The target is a bacterial proline dehydrogenase domain-containing protein.

Target sequence: MEDHRYTERTVETAVRLGHAHPGAVAVALQAYLHRTPADLERLVEAKVGIRLCKGAYSESGEIAYRKRGEVDAAFARLANRLLTSASYAMIATHDERLIQHLLKQIERVRRTPGTYEFQMLYGVRRELQRRLDAEGYRLRVYVPFGREWYPYLMRRIAERPANVRFFLESLARG

Starting binder sequence: MPKADIFVYLEDGEIKVEVRRPNGNIIEFTFPLSTSEEEIKKHVKEVSKDMGFDLNYGRYIIYEDN

Backbone model:
Amino acid sequence: MEDHRYTERTVETAVRLGHAHPGAVAVALQAYLHRTPADLERLVEAKVGIRLCKGAYSESGEIAYRKRGEVDAAFARLANRLLTSASYAMIATHDERLIQHLLKQIERVRRTPGTYEFQMLYGVRRELQRRLDAEGYRLRVYVPFGREWYPYLMRRIAERPANVRFFLESLARG
Amino acid sequence: MPKADIFVYLEDGEIKVEVRRPNGNIIEFTFPLSTSEEEIKKHVKEVSKDMGFDLNYGRYIIYEDN
């Protein structure tokens, strides 16, 4: 989702598929894009699962926040909204302050266990990962192989947004 | 320490391995298709041990297209 024109196509496709296949579709959203709050509302209406991350970098100031404080605030607002929705919530961040804020929100809104997860990279913020695991929070840890993990992760986000949930559905069925 | 199940599948020309605890915690690995079974098992075992996952080896199957 690095090109805003592909983002619109991806969101439109995910919304259509989410209505046709409730609970079986998920997409990633980037908090730093100015459009994301509107996209999130469309996706939650369609009950599309949402993987929220801060951003992939390198967009113009016209379409994206450029300052870290703005990105962090946008992430927090979007995550708070996602956690009150019926959509499966995937919170992809290593930022401990954001995570602690969201843990309080999860408790405040009584978000049902099993309807959300945290996502992190193996080897990053290891103490935080251990604490989340020990406290019983659902955590997905991605382990890249060798030096190619970053291009692989970016490729997955950008190349296959419309097919992400169909893949997960196929995996669950075996 | 509950045992984690191991799921192996092919996707987009890559080998995917998920190590999944009953509580829902998941370690997700991605390997090139050229990666040997021995390397996969070793890496999965090392990372899982580092993260405190005890593995249920009886369900570990790598599928390859014939």
């Amino acid at each position: 989702m690095e090109d805003h024109r592909y983002t619109e196509r991806t969101v439109e496709t995910a919304v259509r598929l989410g209505h046709a296949h409730p609970g079986a579709v998920a997409v990633a959203l980037q908090a730093y894009l100015h459009r994301t709050p509107a996209d999130l509302e469309r996706l939650v209406e369609a009950k599309v699962g949402i993987r929220l991350c801060k951003g992939a970098y390198s967009e113009s100031g016209e379409i994206a926040y450029r300052k870290r404080g703005e990105v962090d605030a946008a992430f927090a607002r979007l995550a708070n909204r996602l956690l009150t929705s019926a959509s499966y919530a995937m919170i992809a961040t290593h930022d401990e302050r954001l995570i602690q804020h969201l843990l309080k929100q999860i408790e405040r809104v009584r978000r049902t266990p099993g309807t959300y997860e945290f996502q992190m990279l193996y080897g990053v913020r290891r103490e935080l990962q251990r604490r989340l695991d020990a406290e019983g929070y659902r955590l997905r840890v991605y382990v890249p192989f060798g030096r190619e993990w970053y291009p692989y992760l970016m490729r997955r986000i950008a190349e296959r947004p419309a097919n992400v949930r169909f893949f997960l559905e196929s995996l669950a069925r075996g | 320490m509950p045992k984690a199940d191991i799921f192996v599948y092919l996707e987009d020309g890559e080998i995917k391995v998920e190590v999944r605890r009953p509580n829902g915690n998941i370690i997700e690995f991605t390997f090139p298709l050229s990666t040997s079974e021995e390397e996969i098992k070793k890496h999965v075992k090392e990372v899982s041990k580092d993260m405190g996952f005890d593995l249920n080896y009886g369900r570990y199957i790598i599928y390859e297209d014939n």

Every structure and every change in binding here is computed rather than measured.

## Design 1

Would binding suffer with E14M/E28F/F29L? Yes, it is predicted to. Two acids on the binder's second and third strands turn hydrophobic, and an aromatic ring becomes leucine. Neither version docks convincingly, so contacts cannot explain the drop. The starting binder remains the template, the best design so far and the one each new design builds on.

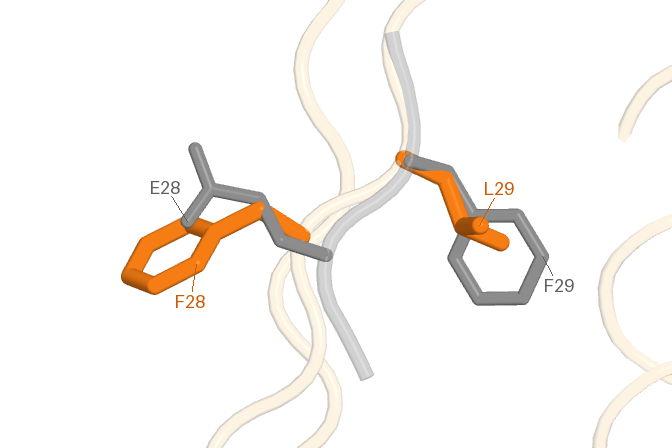
Binder edits E28F and F29L, with the old binder overlaid on the new pose and no target residue near enough to draw (in close-ups, old side chains are gray, new ones orange and target residues blue). Here and below, any dashes link polar atoms that lie close in one sampled model; the description keeps to bonds found in a majority of the models.

## Design 2

Is E18Y/N25R/E28M a downgrade from the template? Yes, a predicted downgrade. The same two strands lose acids and gain an arginine, making the binder more positive, but its placement stays uncertain.

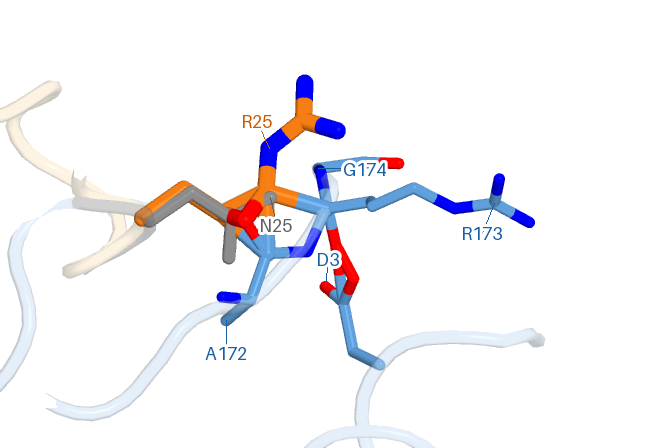
N25R near target D3, A172, R173 and G174, with the old binder overlaid on the new pose.

## Design 3

Suppose we swap in R21M/G24E/F29I: is that an upgrade? No, it is modelled as a downgrade. The second strand loses a positive charge, while the third trades a flexible glycine for an acid and a ring for a branched chain. No reliable pose shows which matters.

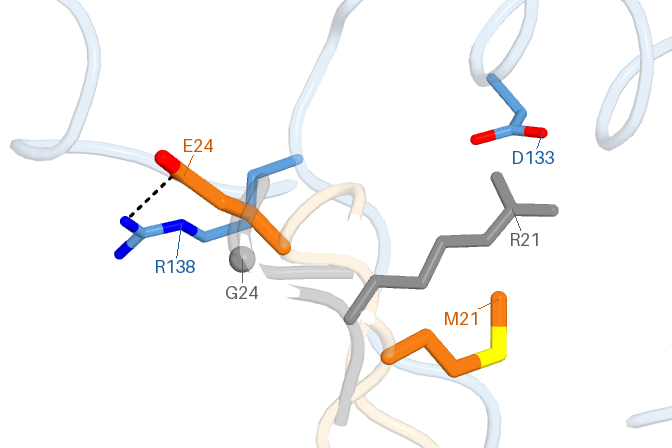
G24E and R21M with target D133 and R138.

## Design 4

Should R21Q/V47L bind worse than the template? Yes, worse is the prediction. Glutamine keeps position 21 polar but uncharged, and leucine adds bulk to the binder's helix. The docking is still unresolved.

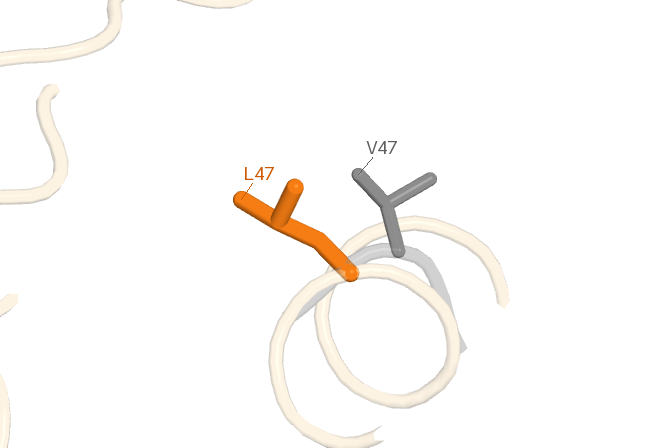
V47L, with the old binder overlaid on the new pose and no target residue close enough to show.

## Design 5

Does E11Q/E28R/D50N give the target a stronger partner? No, a weaker one is expected. Acids on the first strand and the helix become amides, and position 28 reverses its charge, with no trustworthy interface to explain the result.

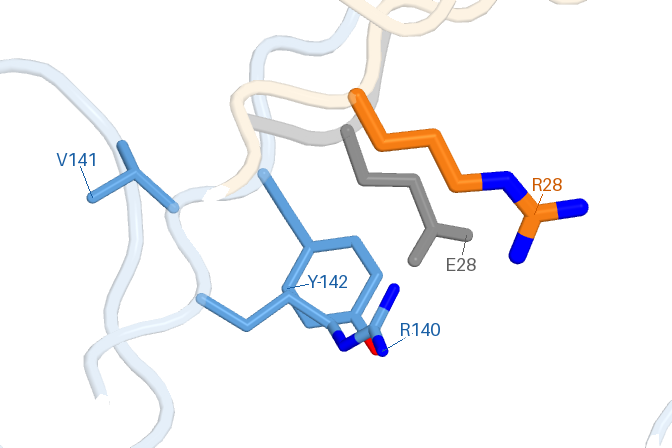
E28R with target R140, V141 and Y142.

## Design 6

Does N25D/D50F outperform the template? No, it is predicted to underperform. The third strand gains an acid and the helix exchanges one for an aromatic ring, yet the binder still finds no definite site.

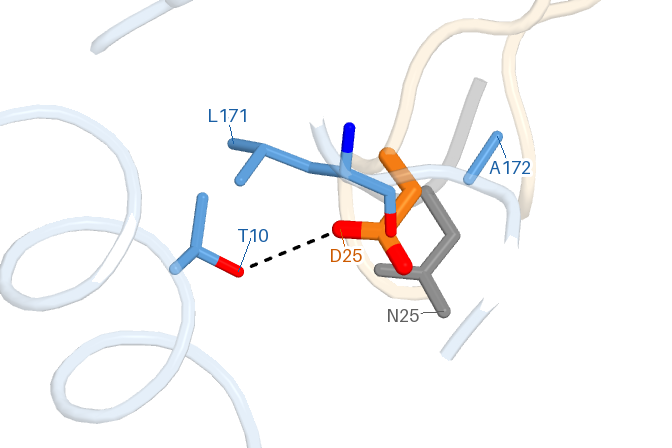
N25D near target T10, L171 and A172, with the old binder overlaid on the new pose.

## Design 7

Would K16E/E28D hurt binding? No, predicted binding holds about steady. Position 16 on the second strand turns negative, and position 28 keeps its charge on a shorter side chain. The pose remains doubtful, and the template stays.

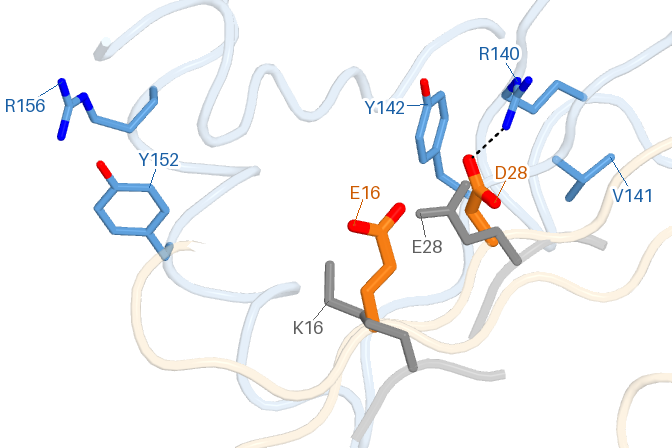
E28D and K16E with target R140, V141, Y142, Y152 and R156.

## Design 8

Should we count F31L/P32L/M51A as a downgrade? Yes, the prediction puts it below the template. Hydrophobic side chains shrink on the third strand and the helix, and a loop loses its rigid proline. Any effect on the interface is unclear.

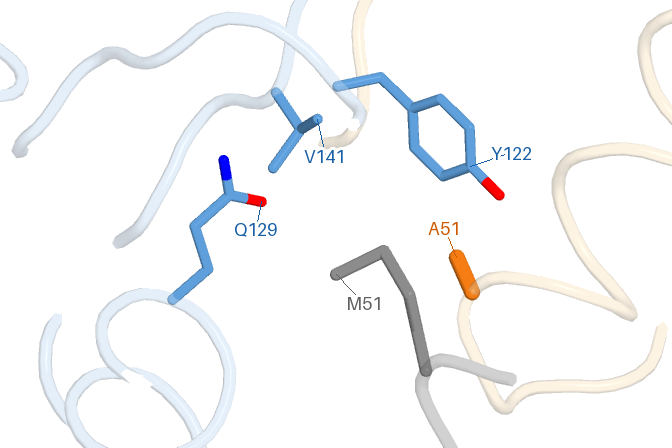
M51A with target Y122, Q129 and V141.

## Design 9

Would swapping in E14V/E28R be an upgrade? No, it is a computed downgrade. Valine suits a strand, but the binder again gives up acids and gains a base without settling on the target.

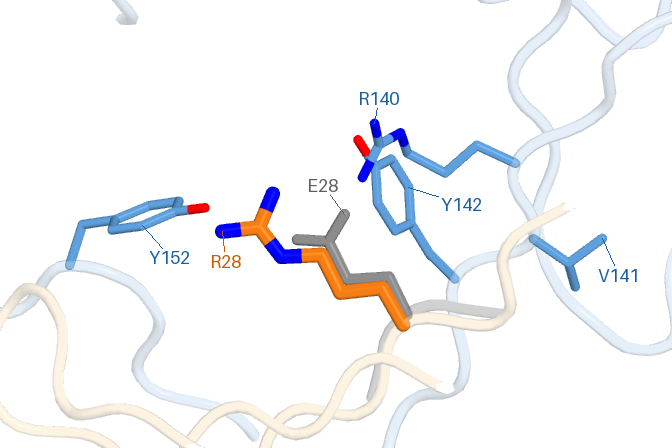
E28R with target R140, V141, Y142 and Y152, the old binder overlaid on the new pose.

## Design 10

Is I27V/E28K likely to bind worse? Yes, it is predicted to trail the template. The third strand loses a methyl group and gains a positive charge, and the pose is still unreliable. Every design so far that removes the acid at 28 has fallen behind, though always alongside other edits.

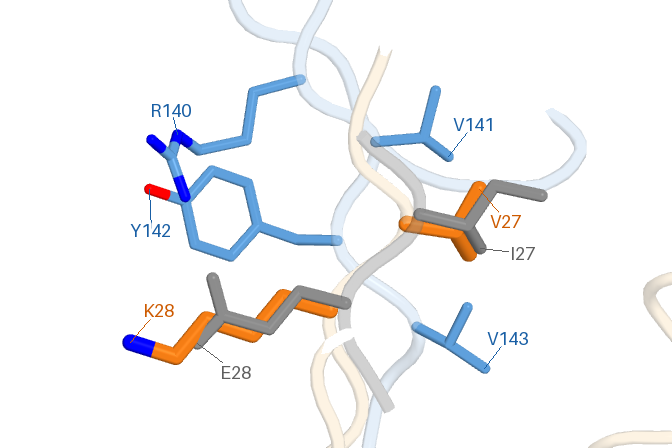
E28K and I27V with target R140, V141, Y142 and V143.

## Design 11

Does E11I/N25S make a stronger partner? Yes, it is predicted to, and the binder now takes a credible pose. Its third strand runs along the target strand from L139 to V143, joined by backbone hydrogen bonds. Binder S25 hydrogen-bonds to the backbone of target L139, while I11 makes no lasting contact.

A small hydroxyl may fit this junction better than asparagine, and isoleucine may steady the binder's first strand, but the two effects cannot be separated. Both edits enter the template.

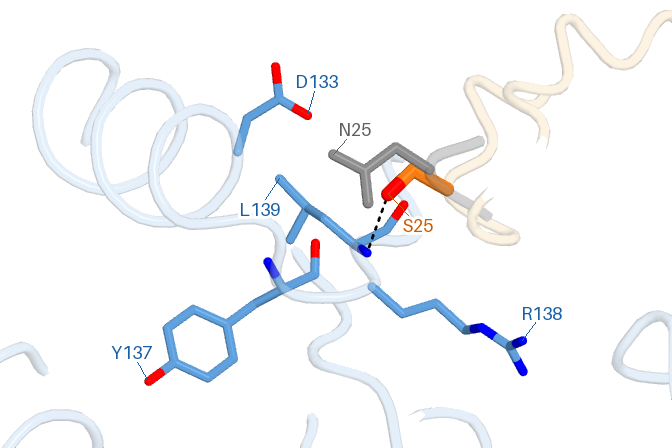
N25S with target D133, Y137, R138 and L139.

## Design 12

Does E14R/F29M outperform the new template? No, they are predicted to perform alike. Binder E14 forms a salt bridge with target R156 but also sits near the like-charged E159, so losing both contacts with R14 may roughly cancel out. M29 rests against target V143 just as F29 does.

Elsewhere, binder E18 gains a salt bridge to target R140, and binder T30 loses touch with target Y152. The template is unchanged.

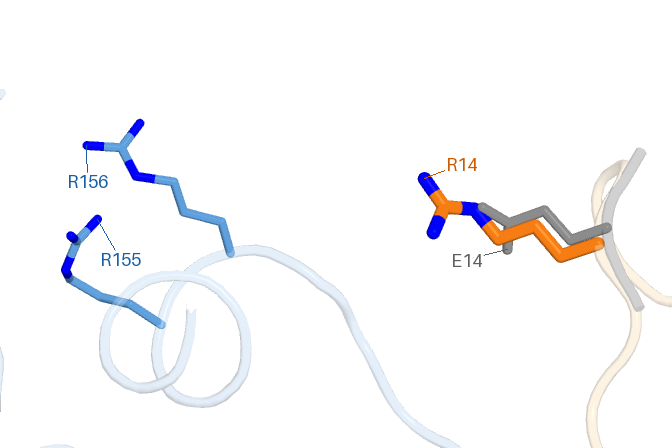
E14R with target R155 and R156.

## Design 13

Would binding suffer with I26V/D54A? No, it is expected to improve. On the binder's third strand, V26 keeps the backbone hydrogen bonds that I26 makes to target L139 and V141, and also nestles against R140. Binder E18 pairs with that arginine, while E14 lets go of target R156.

The smaller valine may let R140 settle between its partners. Position 54, on the fourth strand, has no stable target contact either way, but could act through the fold. Both edits carry forward.

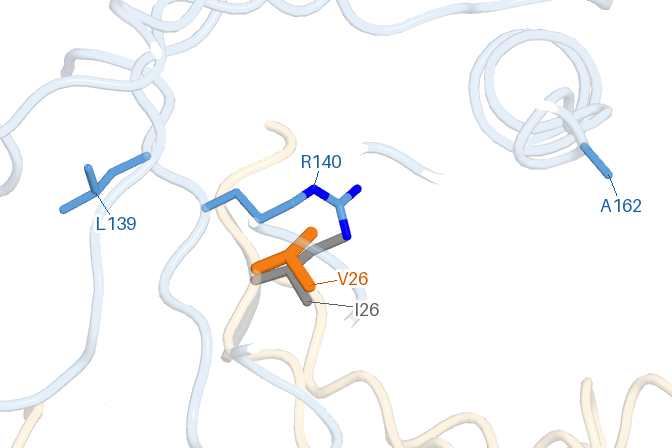
I26V with target L139, R140 and A162.

## Design 14

Is E28F/H43R/K45R a downgrade? No, a predicted upgrade. Binder E28 has a salt bridge to target R140 and lies against Y142. F28 gives up the bridge but leans on both side chains, as a flat ring can, and keeps the backbone bonds to V141 and V143.

On the helix, H43 grazes target V143 and P144, whereas R43 brushes Y122 and V143. Position 45 holds no contact before or after. The pose shifts, and binder S25 draws against target L139. No single edit can claim the gain, and all three join the template.

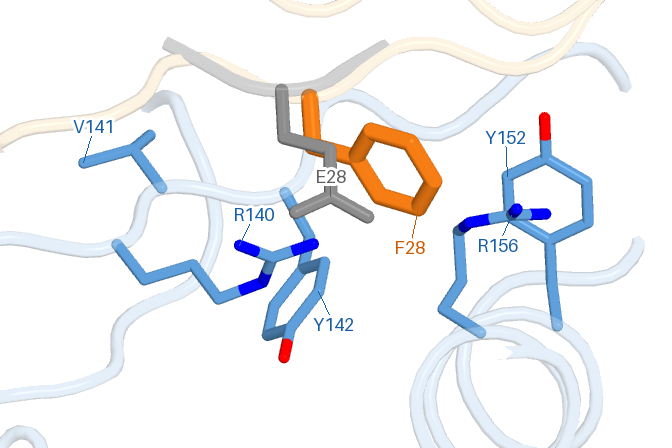
E28F with target R140, V141, Y142, Y152 and R156.

## Design 15

Suppose we make L10K/F28E: is that an upgrade? Yes, predicted binding improves. Binder E28 restores the salt bridge to target R140 while retaining the Y142 contact and the backbone bonds. Position 10, on the first strand, makes no persistent contact as leucine or lysine.

The pose moves again, bringing binder I27 against target V141 and breaking a backbone hydrogen bond from binder N23 to target R138. Since position 28 has now changed in both directions within improved designs, the accompanying edits probably matter. This becomes the template.

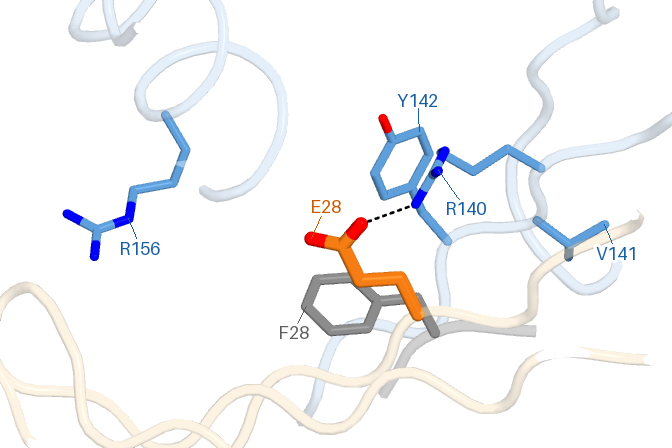
F28E with target R140, V141, Y142 and R156.

## Design 16

Should R21H/P32I bind worse? Yes, it is modelled as worse. Binder R21 reaches from the second strand to form a salt bridge with target D133, a contact that the shorter, mostly neutral histidine does not keep. In the loop, I32 meets target F145 as P32 does.

The pose shifts and binder I27 slips off target V141. The lost bridge is a plausible cause, though removing proline may also loosen the loop. The template stays.

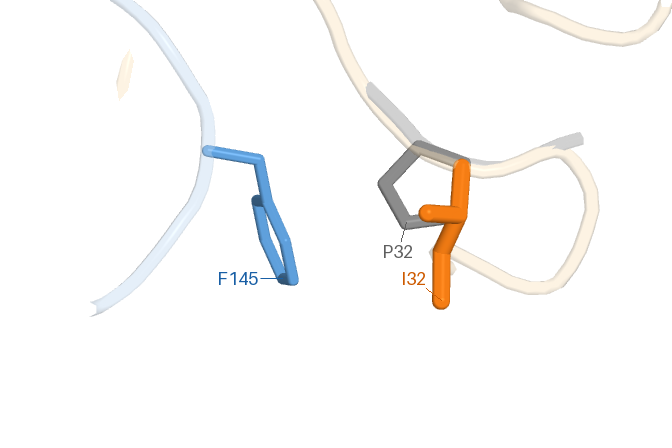
P32I with target F145.

## Design 17

Does S25Q/I27Q/R43Y give the target a stronger partner? No, it is predicted to be far weaker. Binder Q25 still touches target L139, but hydrogen-bonds to D133 in place of the L139 backbone. Q27 only skims target V141, where isoleucine sits snugly. Y43 makes fuller contact with target V143 than R43 does, and the pose shifts.

Long polar side chains probably fit poorly along this closely paired strand, although the tyrosine may share the blame. None of these edits is kept.

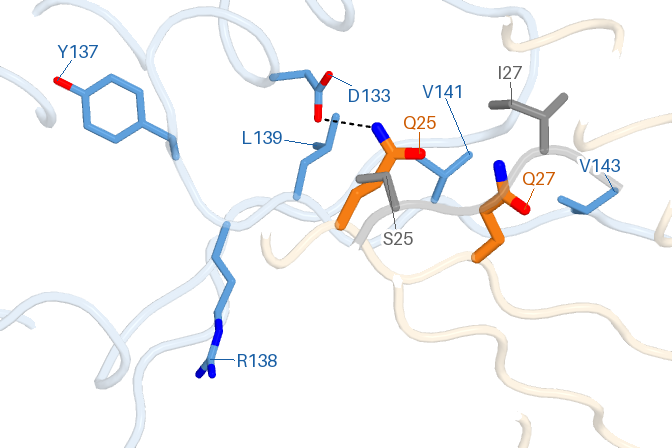
S25Q and I27Q with target D133, Y137, R138, L139, V141 and V143.

## What the target wants

Design 15 is the best overall, with a confidently modelled interface and far better predicted binding than the start. It carries L10K/E11I/N25S/I26V/H43R/K45R/D54A.

Final binder sequence: MPKADIFVYKIDGEIKVEVRRPNGSVIEFTFPLSTSEEEIKKRVREVSKDMGFALNYGRYIIYEDN

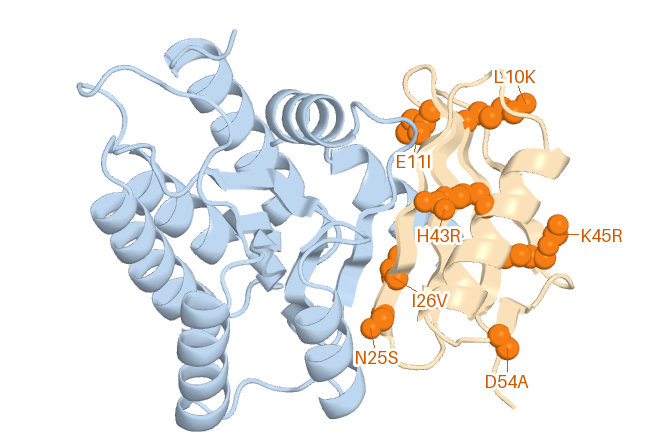
The whole final complex, with the target pale blue, the binder pale orange and side chains that differ from the start as orange spheres.

The predictions favor a binder that pairs a strand with the target's own. Binder V26, E28 and T30 make backbone hydrogen bonds along target L139, V141 and V143, with a small, polar S25 anchoring one end. Hydrophobic side chains fill in alongside: I27 against target V141, F29 against V143 (methionine also seems tolerated), and P32 against F145. From the helix, V47 and M51 cover target Y122.

Complementary charges surround that core. Binder E18 and E28 meet target R140, R21 meets D133, D12 meets R165, and D50 meets R126 while hydrogen-bonding to Y122. Position 28 can also hold an aromatic ring.

The predictions lean against bases at 28 beside target R140, losing the arginine at 21, and long polar side chains at 25 and 27. Each warning comes from combined edits, and the first rests only on designs with uncertain poses.